# Reshaping an antibody against D-alanine–poly(phosphoribitol) ligase subunit 2

The target is D-alanine–poly(phosphoribitol) ligase subunit 2 from Actinomycetes.

Target sequence: MSAAAVHDRVREFVLDSLLLGDADRMPADDDSLLESGVIDSTGILELIEFLEEAFGVHVADDETVPGNLDGINRVVAYVARKQS

Starting antibody Fv: VH: DVQLQESGPSLVKPSQTLSLTCSVTGDFGALGDWSWIRKFPGNRLEYMGYVNDIGRTNYNPSLKSRISITRDTSKNQYYLDLNSVTTEDTATYYCANIIILYWGQGTLVTVSA VL: DIVLTQSPATLSVTPGNSVSLSCRASQSISTKLHWYQQKSHESPRLLIKFAKRLQSGIPSRFSGSGSGTDFTLSINSVETEDFGMYFCQQYKSLPLTFGGGTKLEIK

In silico complex, binder last:
Amino acid sequence: MSAAAVHDRVREFVLDSLLLGDADRMPADDDSLLESGVIDSTGILELIEFLEEAFGVHVADDETVPGNLDGINRVVAYVARKQS
Amino acid sequence: DVQLQESGPSLVKPSQTLSLTCSVTGDFGALGDWSWIRKFPGNRLEYMGYVNDIGRTNYNPSLKSRISITRDTSKNQYYLDLNSVTTEDTATYYCANIIILYWGQGTLVTVSA
Amino acid sequence: DIVLTQSPATLSVTPGNSVSLSCRASQSISTKLHWYQQKSHESPRLLIKFAKRLQSGIPSRFSGSGSGTDFTLSINSVETEDFGMYFCQQYKSLPLTFGGGTKLEIK
Repeated sequence: MSAAAVHDRVREFVLDSLLLGDADRMPADDDSLLESGVIDSTGILELIEFLEEAFGVHVADDETVPGNLDGINRVVAYVARKQS
Repeated sequence: DVQLQESGPSLVKPSQTLSLTCSVTGDFGALGDWSWIRKFPGNRLEYMGYVNDIGRTNYNPSLKSRISITRDTSKNQYYLDLNSVTTEDTATYYCANIIILYWGQGTLVTVSA
Repeated sequence: DIVLTQSPATLSVTPGNSVSLSCRASQSISTKLHWYQQKSHESPRLLIKFAKRLQSGIPSRFSGSGSGTDFTLSINSVETEDFGMYFCQQYKSLPLTFGGGTKLEIK
């Protein structure tokens, strides 16, 4: 799957599942999801579930780190590494 | 592997503050909702609250303003303070990371005069 | 708070037989449910996450199913090490809540 297609699906997940359609709260792609208040503990688990279902990747416990998951661009880059 | 270990007193008198420490080893920088959960006599489990990696907290409303959870990232430790305890606070206390779903071994705390 | 009701409270079974444990949520929680086992004097052990995903290292005789409000933990051909307490836990909303547990014991 292309990086642009992954990016679109991740942004859609953030908008629909984490923000429940509130586009005014949409973070910039480099923003921290934690610091912006977009994601909390329940949202991190939803993100992991989404990544595994949508992209067929396995998110290992030692990969559950801010560098991989705490930002739209970080998530997209992480998926790209897992799919290569 | 991440390991969590509770430490603190096993006996606390009513009206005192219960203070516990969770020591985390093997942490690979994991995303953390570093939580306290307790198990009462009779096997009822209660989520108490968490502190996350950016210092935000969430507390169970059942504990109102009695609870404080804090973290010292330089020591890989986080802490529970539960004020004004009564015998109803007698329980086994667990620390847990509720993102990667790892639990400590638990420590029994008895509140008795 | 989302209430999780587990049934039965106690389930007696002969080793080798299969069982199903029920967890019902007071409102829809989609698939946002975990299952734990807890034996005497031990910490909870994660069995199933996201309602149906078997945790690494857990025997394949354990499985989870359901979504919405009705969830089932199944144990195919119960073994003697399986006796103990079983809890469901939801993460749909805070505060996180647990079921009251099912005690699985030898018949």

All structures and binding outcomes here are computational predictions, with nothing measured experimentally. Numbering is sequential along each chain; H: and L: mark the antibody's heavy and light chains, and target residues have no prefix.

## 1. H:F28I

Q: H:F28, in CDR-H1, only grazes D62. Can H:F28I be regarded as beneficial for engaging the target?

A: No, it is predicted to be inconsequential. Isoleucine finds no lasting contact, suggesting a peripheral position. The starting design remains the current lead.

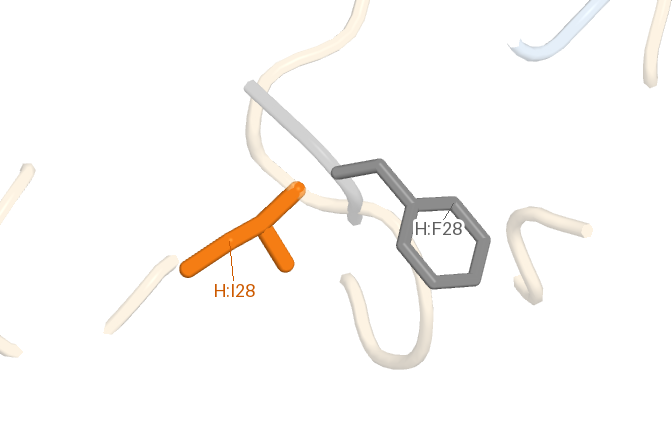
H:F28I, with the old binder overlaid on the new pose: old side chain gray, new orange, and target residues, blue in other close-ups, too distant to draw. Each close-up shows one of several predicted models, with close polar atoms joined by dashes; only those that persist from model to model count as bonds in the text.

## 2. H:R56K, L:R53N, L:Y91L

Q: H:R56 hydrogen-bonds to the backbone of L34 and E35, L:R53 forms salt bridges with E52 and E53, and L:Y91 rests against L45. Would this triple mutant outcompete the current lead?

A: No, it would plausibly lose, according to the prediction. H:K56 disengages, L:N53 hydrogen-bonds to E49 and E53, and L:L91 shifts to T42. Losing salt bridges and backbone bonds probably matters, though the replacements cannot be judged separately.

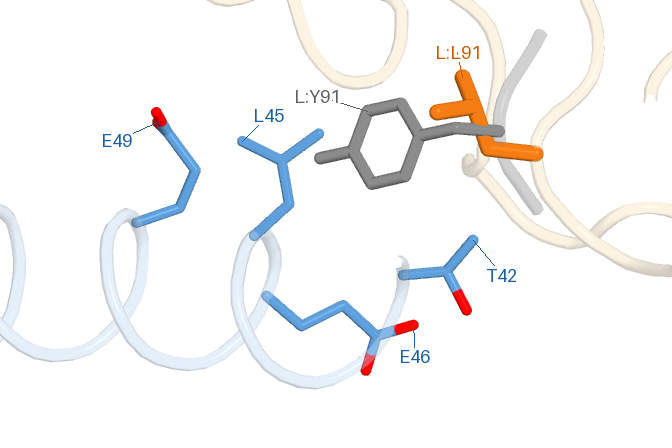
L:Y91L with target T42, L45, E46 and E49.

## 3. H:T57I

Q: H:T57, in CDR-H2, has no stable target contact. True or false: H:T57I changes binding very little.

A: True, as modelled. Isoleucine also stays clear of the target, which probably explains the tie. The current lead stands.

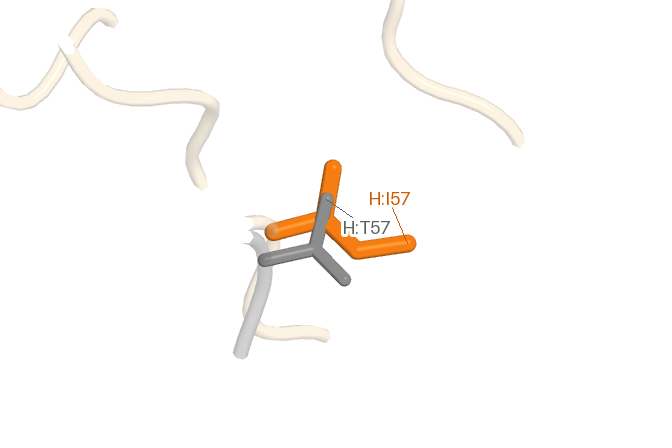
H:T57I, with no target residue near enough to show.

## 4. H:I100T, L:F50L, L:L94V

Q: H:I100 lies against D61 and T64, L:F50 against I48 and E49, and L:L94 against T42. Do these three replacements damage the interface?

A: Yes, predicted binding suffers badly. H:T100 only brushes its partners, L:L50 loses I48, and L:V94 loses T42. H:Y102 also releases D61. The smaller side chains probably leave gaps along the target's helices.

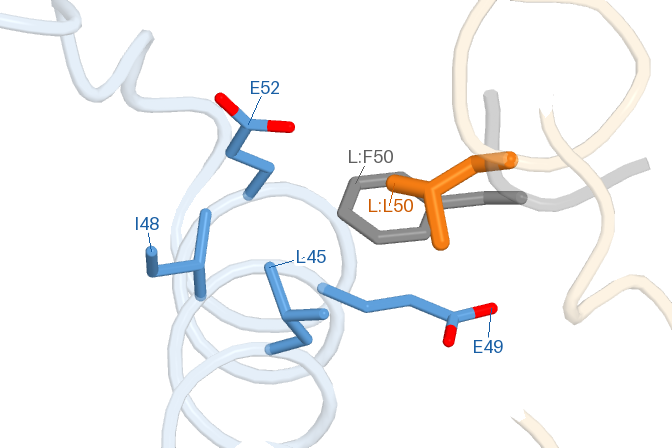
L:F50L with target L45, I48, E49 and E52.

## 5. H:L31F, H:I98L, H:I99Y

Q: H:L31 nestles among T64, V65, P66 and L69, bonding backbone to backbone with T64. In CDR-H3, H:I98 grazes L45, while H:I99 meets S41 and I44. Would this mutant hurt how the antibody sticks?

A: Yes, it's predicted to hurt. Yet H:F31 keeps the backbone bond and reaches L34, I44 and D70, while the other two keep their partners. The contacts don't explain the loss.

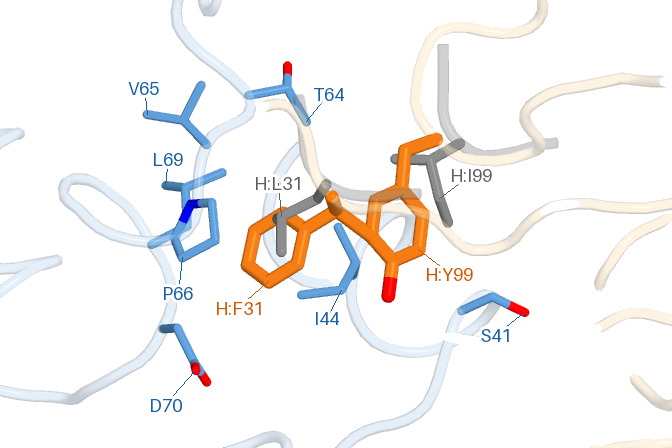
H:L31F and H:I99Y with target S41, I44, T64, V65, P66, L69 and D70.

## 6. L:F50M, L:Y91K

Q: L:F50 covers I48 and E49, and L:Y91 covers L45 on the same helix. Is this double mutant an improvement over the current lead?

A: No, it's a large predicted step backward. No reliable pose emerges, so new contacts are unknown. Removing two rings and placing a charge near nonpolar L45 may be responsible.

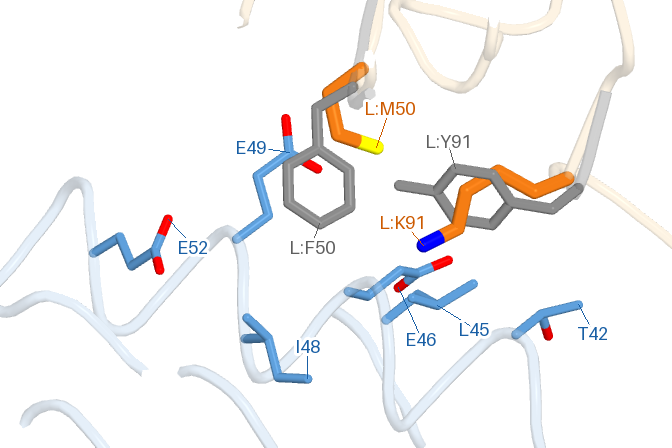
L:Y91K and L:F50M overlaid on the earlier pose, with target T42, L45, E46, I48, E49 and E52.

## 7. H:I98F, H:Y102F, L:T31N

Q: H:I98 skims L45, H:Y102 leans on and hydrogen-bonds to D61, and L:T31 hydrogen-bonds to E49. Can these replacements be considered beneficial?

A: No, they are computed to be detrimental. H:F98 still skims L45 and L:N31 keeps the E49 bond, but H:F102 loses D61. The missing hydroxyl is a likely culprit, although contacts with S41, T42 and E52 also slip elsewhere.

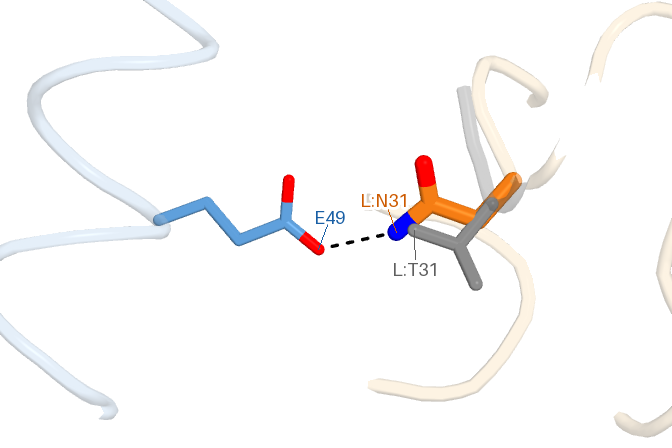
L:T31N with target E49.

## 8. H:Y102H, L:Y91R

Q: H:Y102 holds D61, and L:Y91 sits against L45. Would a mutant with histidine and arginine at these sites outcompete the current lead?

A: No, it is expected to lose by a wide margin. Its pose is too uncertain to read. Arginine may suit the nearby acids, but its charged tip is plausibly a poor cover for L45.

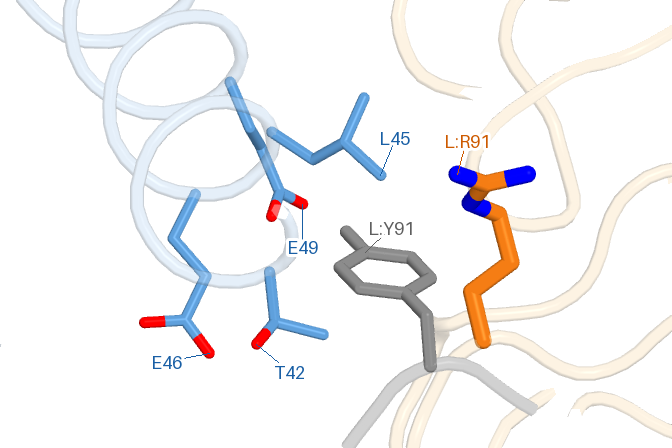
L:Y91R with target T42, L45, E46 and E49.

## 9. H:A30V, H:D33N

Q: In CDR-H1, H:A30 brushes T64 and V65, while H:D33 hydrogen-bonds to the side chain and backbone of S41. True or false: these replacements change binding very little.

A: False; predicted binding improves, and both join the current lead. H:V30 additionally grazes D61 and D62, and H:N33 keeps the side-chain bond but loses the backbone one. Contacts alone don't explain the gain; shedding a negative charge near an acidic target may.

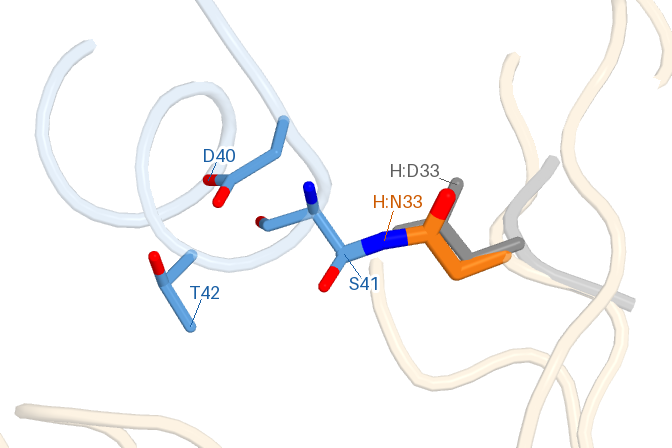
H:D33N with target D40, S41 and T42.

## 10. H:I54H, H:Y102I, L:Y91N

Q: H:I54 rests on L34 and E35, and H:Y102 bonds to D61. L:Y91 now touches T42 and L45 and hydrogen-bonds to E49. Does this mutant damage the interface?

A: Yes, modelled binding suffers greatly. H:H54 adds hydrogen bonds to S32 and D70, but H:I102 abandons D61 and L:N91 scarcely reaches T42 and L45. Losing both tyrosines probably outweighs the new bonds.

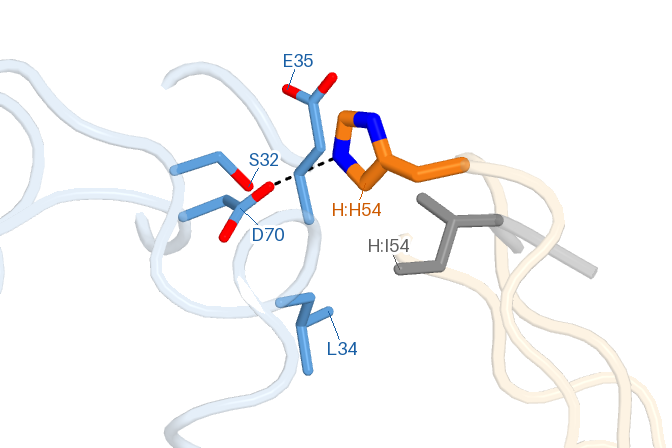
H:I54H with target S32, L34, E35 and D70.

## 11. H:L31Q, H:Y102F, L:R53I

Q: H:L31 contacts I44, T64, V65, P66 and L69, H:Y102 holds D61, and L:R53 pairs with E52 and E53. Would these replacements hurt binding?

A: Yes, they're predicted to hurt a lot. H:Q31 keeps its backbone bond but loses packing against T64 and L69. The D61 bond and both salt bridges vanish, although L:K49 picks up E52. Polarity in a greasy patch and nonpolar groups facing acids both look like mismatches.

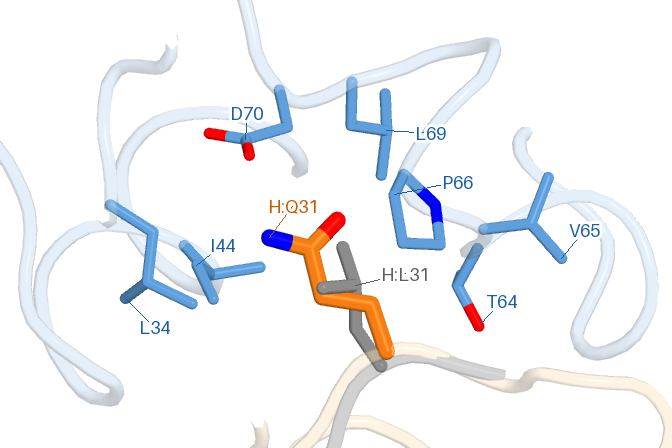
H:L31Q with target L34, I44, T64, V65, P66, L69 and D70.

## 12. H:I54Y

Q: H:I54, in CDR-H2, lies on loop residues L34 and E35. Is H:I54Y an improvement over the current lead?

A: Yes, a predicted improvement, and it is carried forward. Tyrosine preserves that packing and hydrogen-bonds to S32 and D70, while H:R56 gains contacts with S36 and G37. A ring with a polar tip seems to suit this site. Histidine reaches the same partners in mutant 10, where the accompanying replacements may mask a benefit.

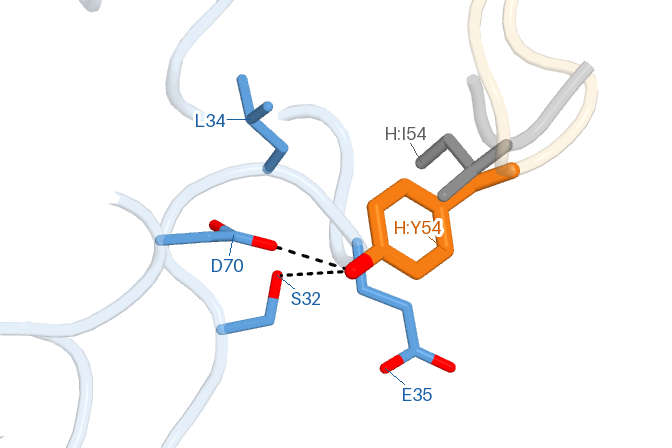
H:I54Y with target S32, L34, E35 and D70.

## 13. H:Y102N, L:R53K, L:Y91W

Q: H:Y102 bonds to D61, L:R53 bridges E52 and E53, and L:Y91 touches L45 and E46 while bonding to E49. Can this mutant be regarded as beneficial?

A: No, it is predicted to be detrimental. H:N102 misses D61, L:K53 pairs only with E52, and L:W91 keeps its packing without the hydrogen bond. The lost polar links probably add up.

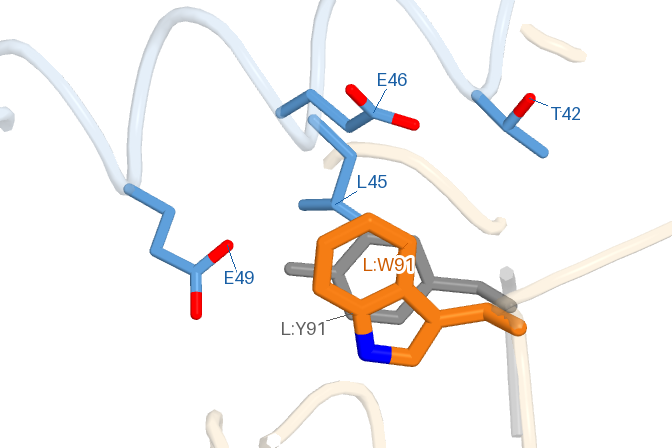
L:Y91W with target T42, L45, E46 and E49.

## 14. H:N52D

Q: H:N52, in CDR-H2, makes only glancing contact with L34. Would H:N52D outcompete the current lead?

A: No, the prediction suggests it would lose. Aspartate finds no steady partner, and its neighbors rearrange: H:Y54 loses D70, H:Y50 loses packing against S41, and H:R56 trades its E35 backbone bond for L34. Repulsion from the acidic target may unsettle the loop.

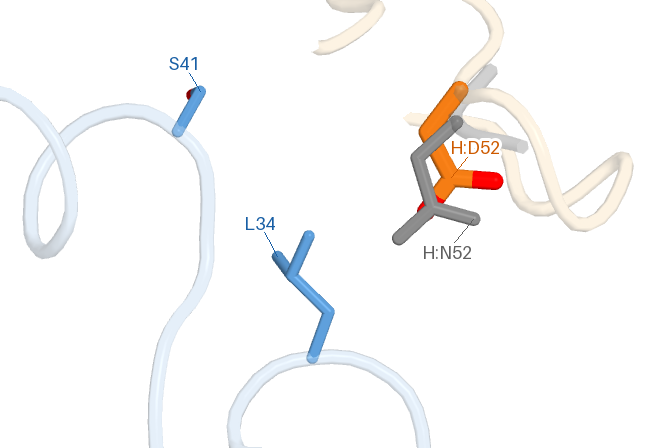
H:N52D with target L34 and S41.

## 15. H:N33A, H:I98F, L:Y91F

Q: H:N33 hydrogen-bonds to S41, H:I98 grazes L45, and L:Y91 contacts L45, E46 and E49. True or false: these replacements change binding very little.

A: False; computed binding improves, and all three enter the current lead. H:F98 settles against S41 and T42, H:A33 only brushes S41, and L:F91 keeps just L45. Better packing may offset the lost hydrogen bonds. Alanine perhaps makes room for H:F98, which lacks those contacts in mutant 7, but no replacement earns sole credit.

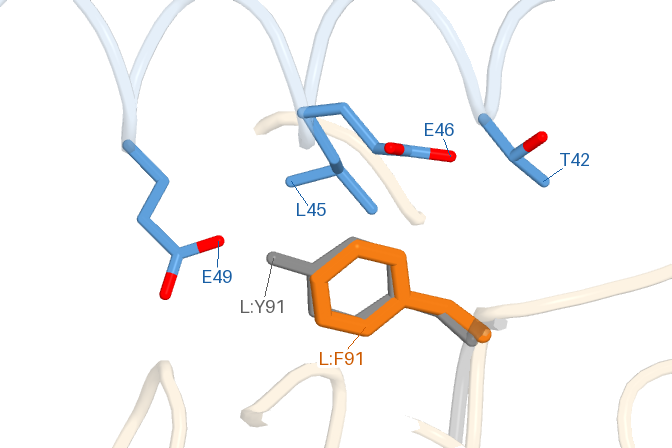
L:Y91F with target T42, L45, E46 and E49.

## 16. H:L31K, H:I99L

Q: H:L31 sits among T64, V65, P66 and L69, and H:I99 presses on I44. Does this pair of replacements damage the interface?

A: Yes, predicted binding suffers severely, and no trustworthy pose remains. Putting lysine's charge into a nonpolar patch is the likelier cause, though H:I99L may contribute.

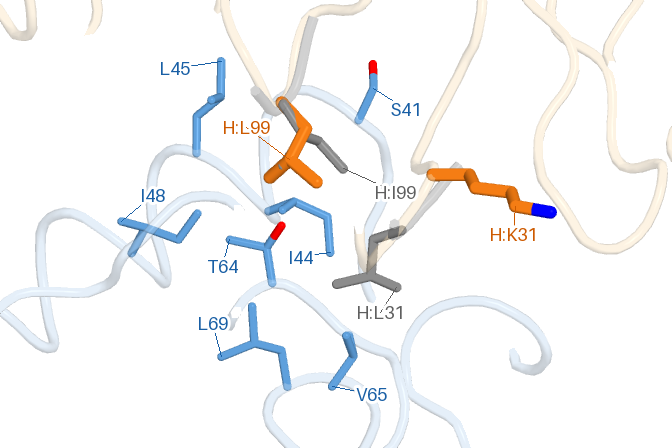
H:L31K and H:I99L with target S41, I44, L45, I48, T64, V65 and L69.

## What the predictions favor

Mutant 15 is the best design overall, carrying H:A30V, H:D33A, H:I54Y, H:I98F and L:Y91F. It is predicted to bind far better than the start, with a confidently modelled interface.

Final sequence: VH: DVQLQESGPSLVKPSQTLSLTCSVTGDFGVLGAWSWIRKFPGNRLEYMGYVNDYGRTNYNPSLKSRISITRDTSKNQYYLDLNSVTTEDTATYYCANFIILYWGQGTLVTVSA VL: DIVLTQSPATLSVTPGNSVSLSCRASQSISTKLHWYQQKSHESPRLLIKFAKRLQSGIPSRFSGSGSGTDFTLSINSVETEDFGMYFCQQFKSLPLTFGGGTKLEIK

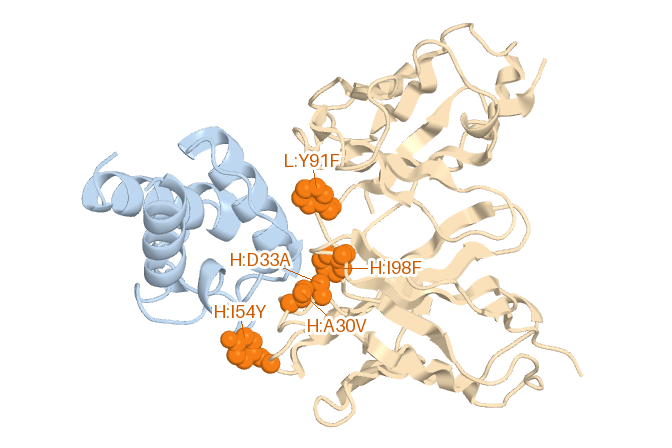
The final complex, target pale blue and binder pale orange, with side chains that differ from the start as orange spheres.

The predictions favor a nonpolar center: leucine at H:31 against V65, P66 and L69, isoleucine at H:99 on I44, and phenylalanines at L:50 and L:91 over I48 and L45. Beside S41 and T42, they favor a small, neutral H:33 together with phenylalanine at H:98.

Around that center, they favor hydrogen-bond donors and positive charge: tyrosine at H:54 for S32 and D70, tyrosine at H:102 for D61, arginine at H:56 for the loop backbone, and arginine at L:53 for E52 and E53. Only the H:54 preference rests on an isolated replacement.

They disfavor acids at H:52 and probably H:33, charged or strongly polar residues at H:31 and L:91, and shrinking H:I100, L:F50 and L:L94 together. Every mutant that gives up H:Y102 fares worse, though always alongside other changes.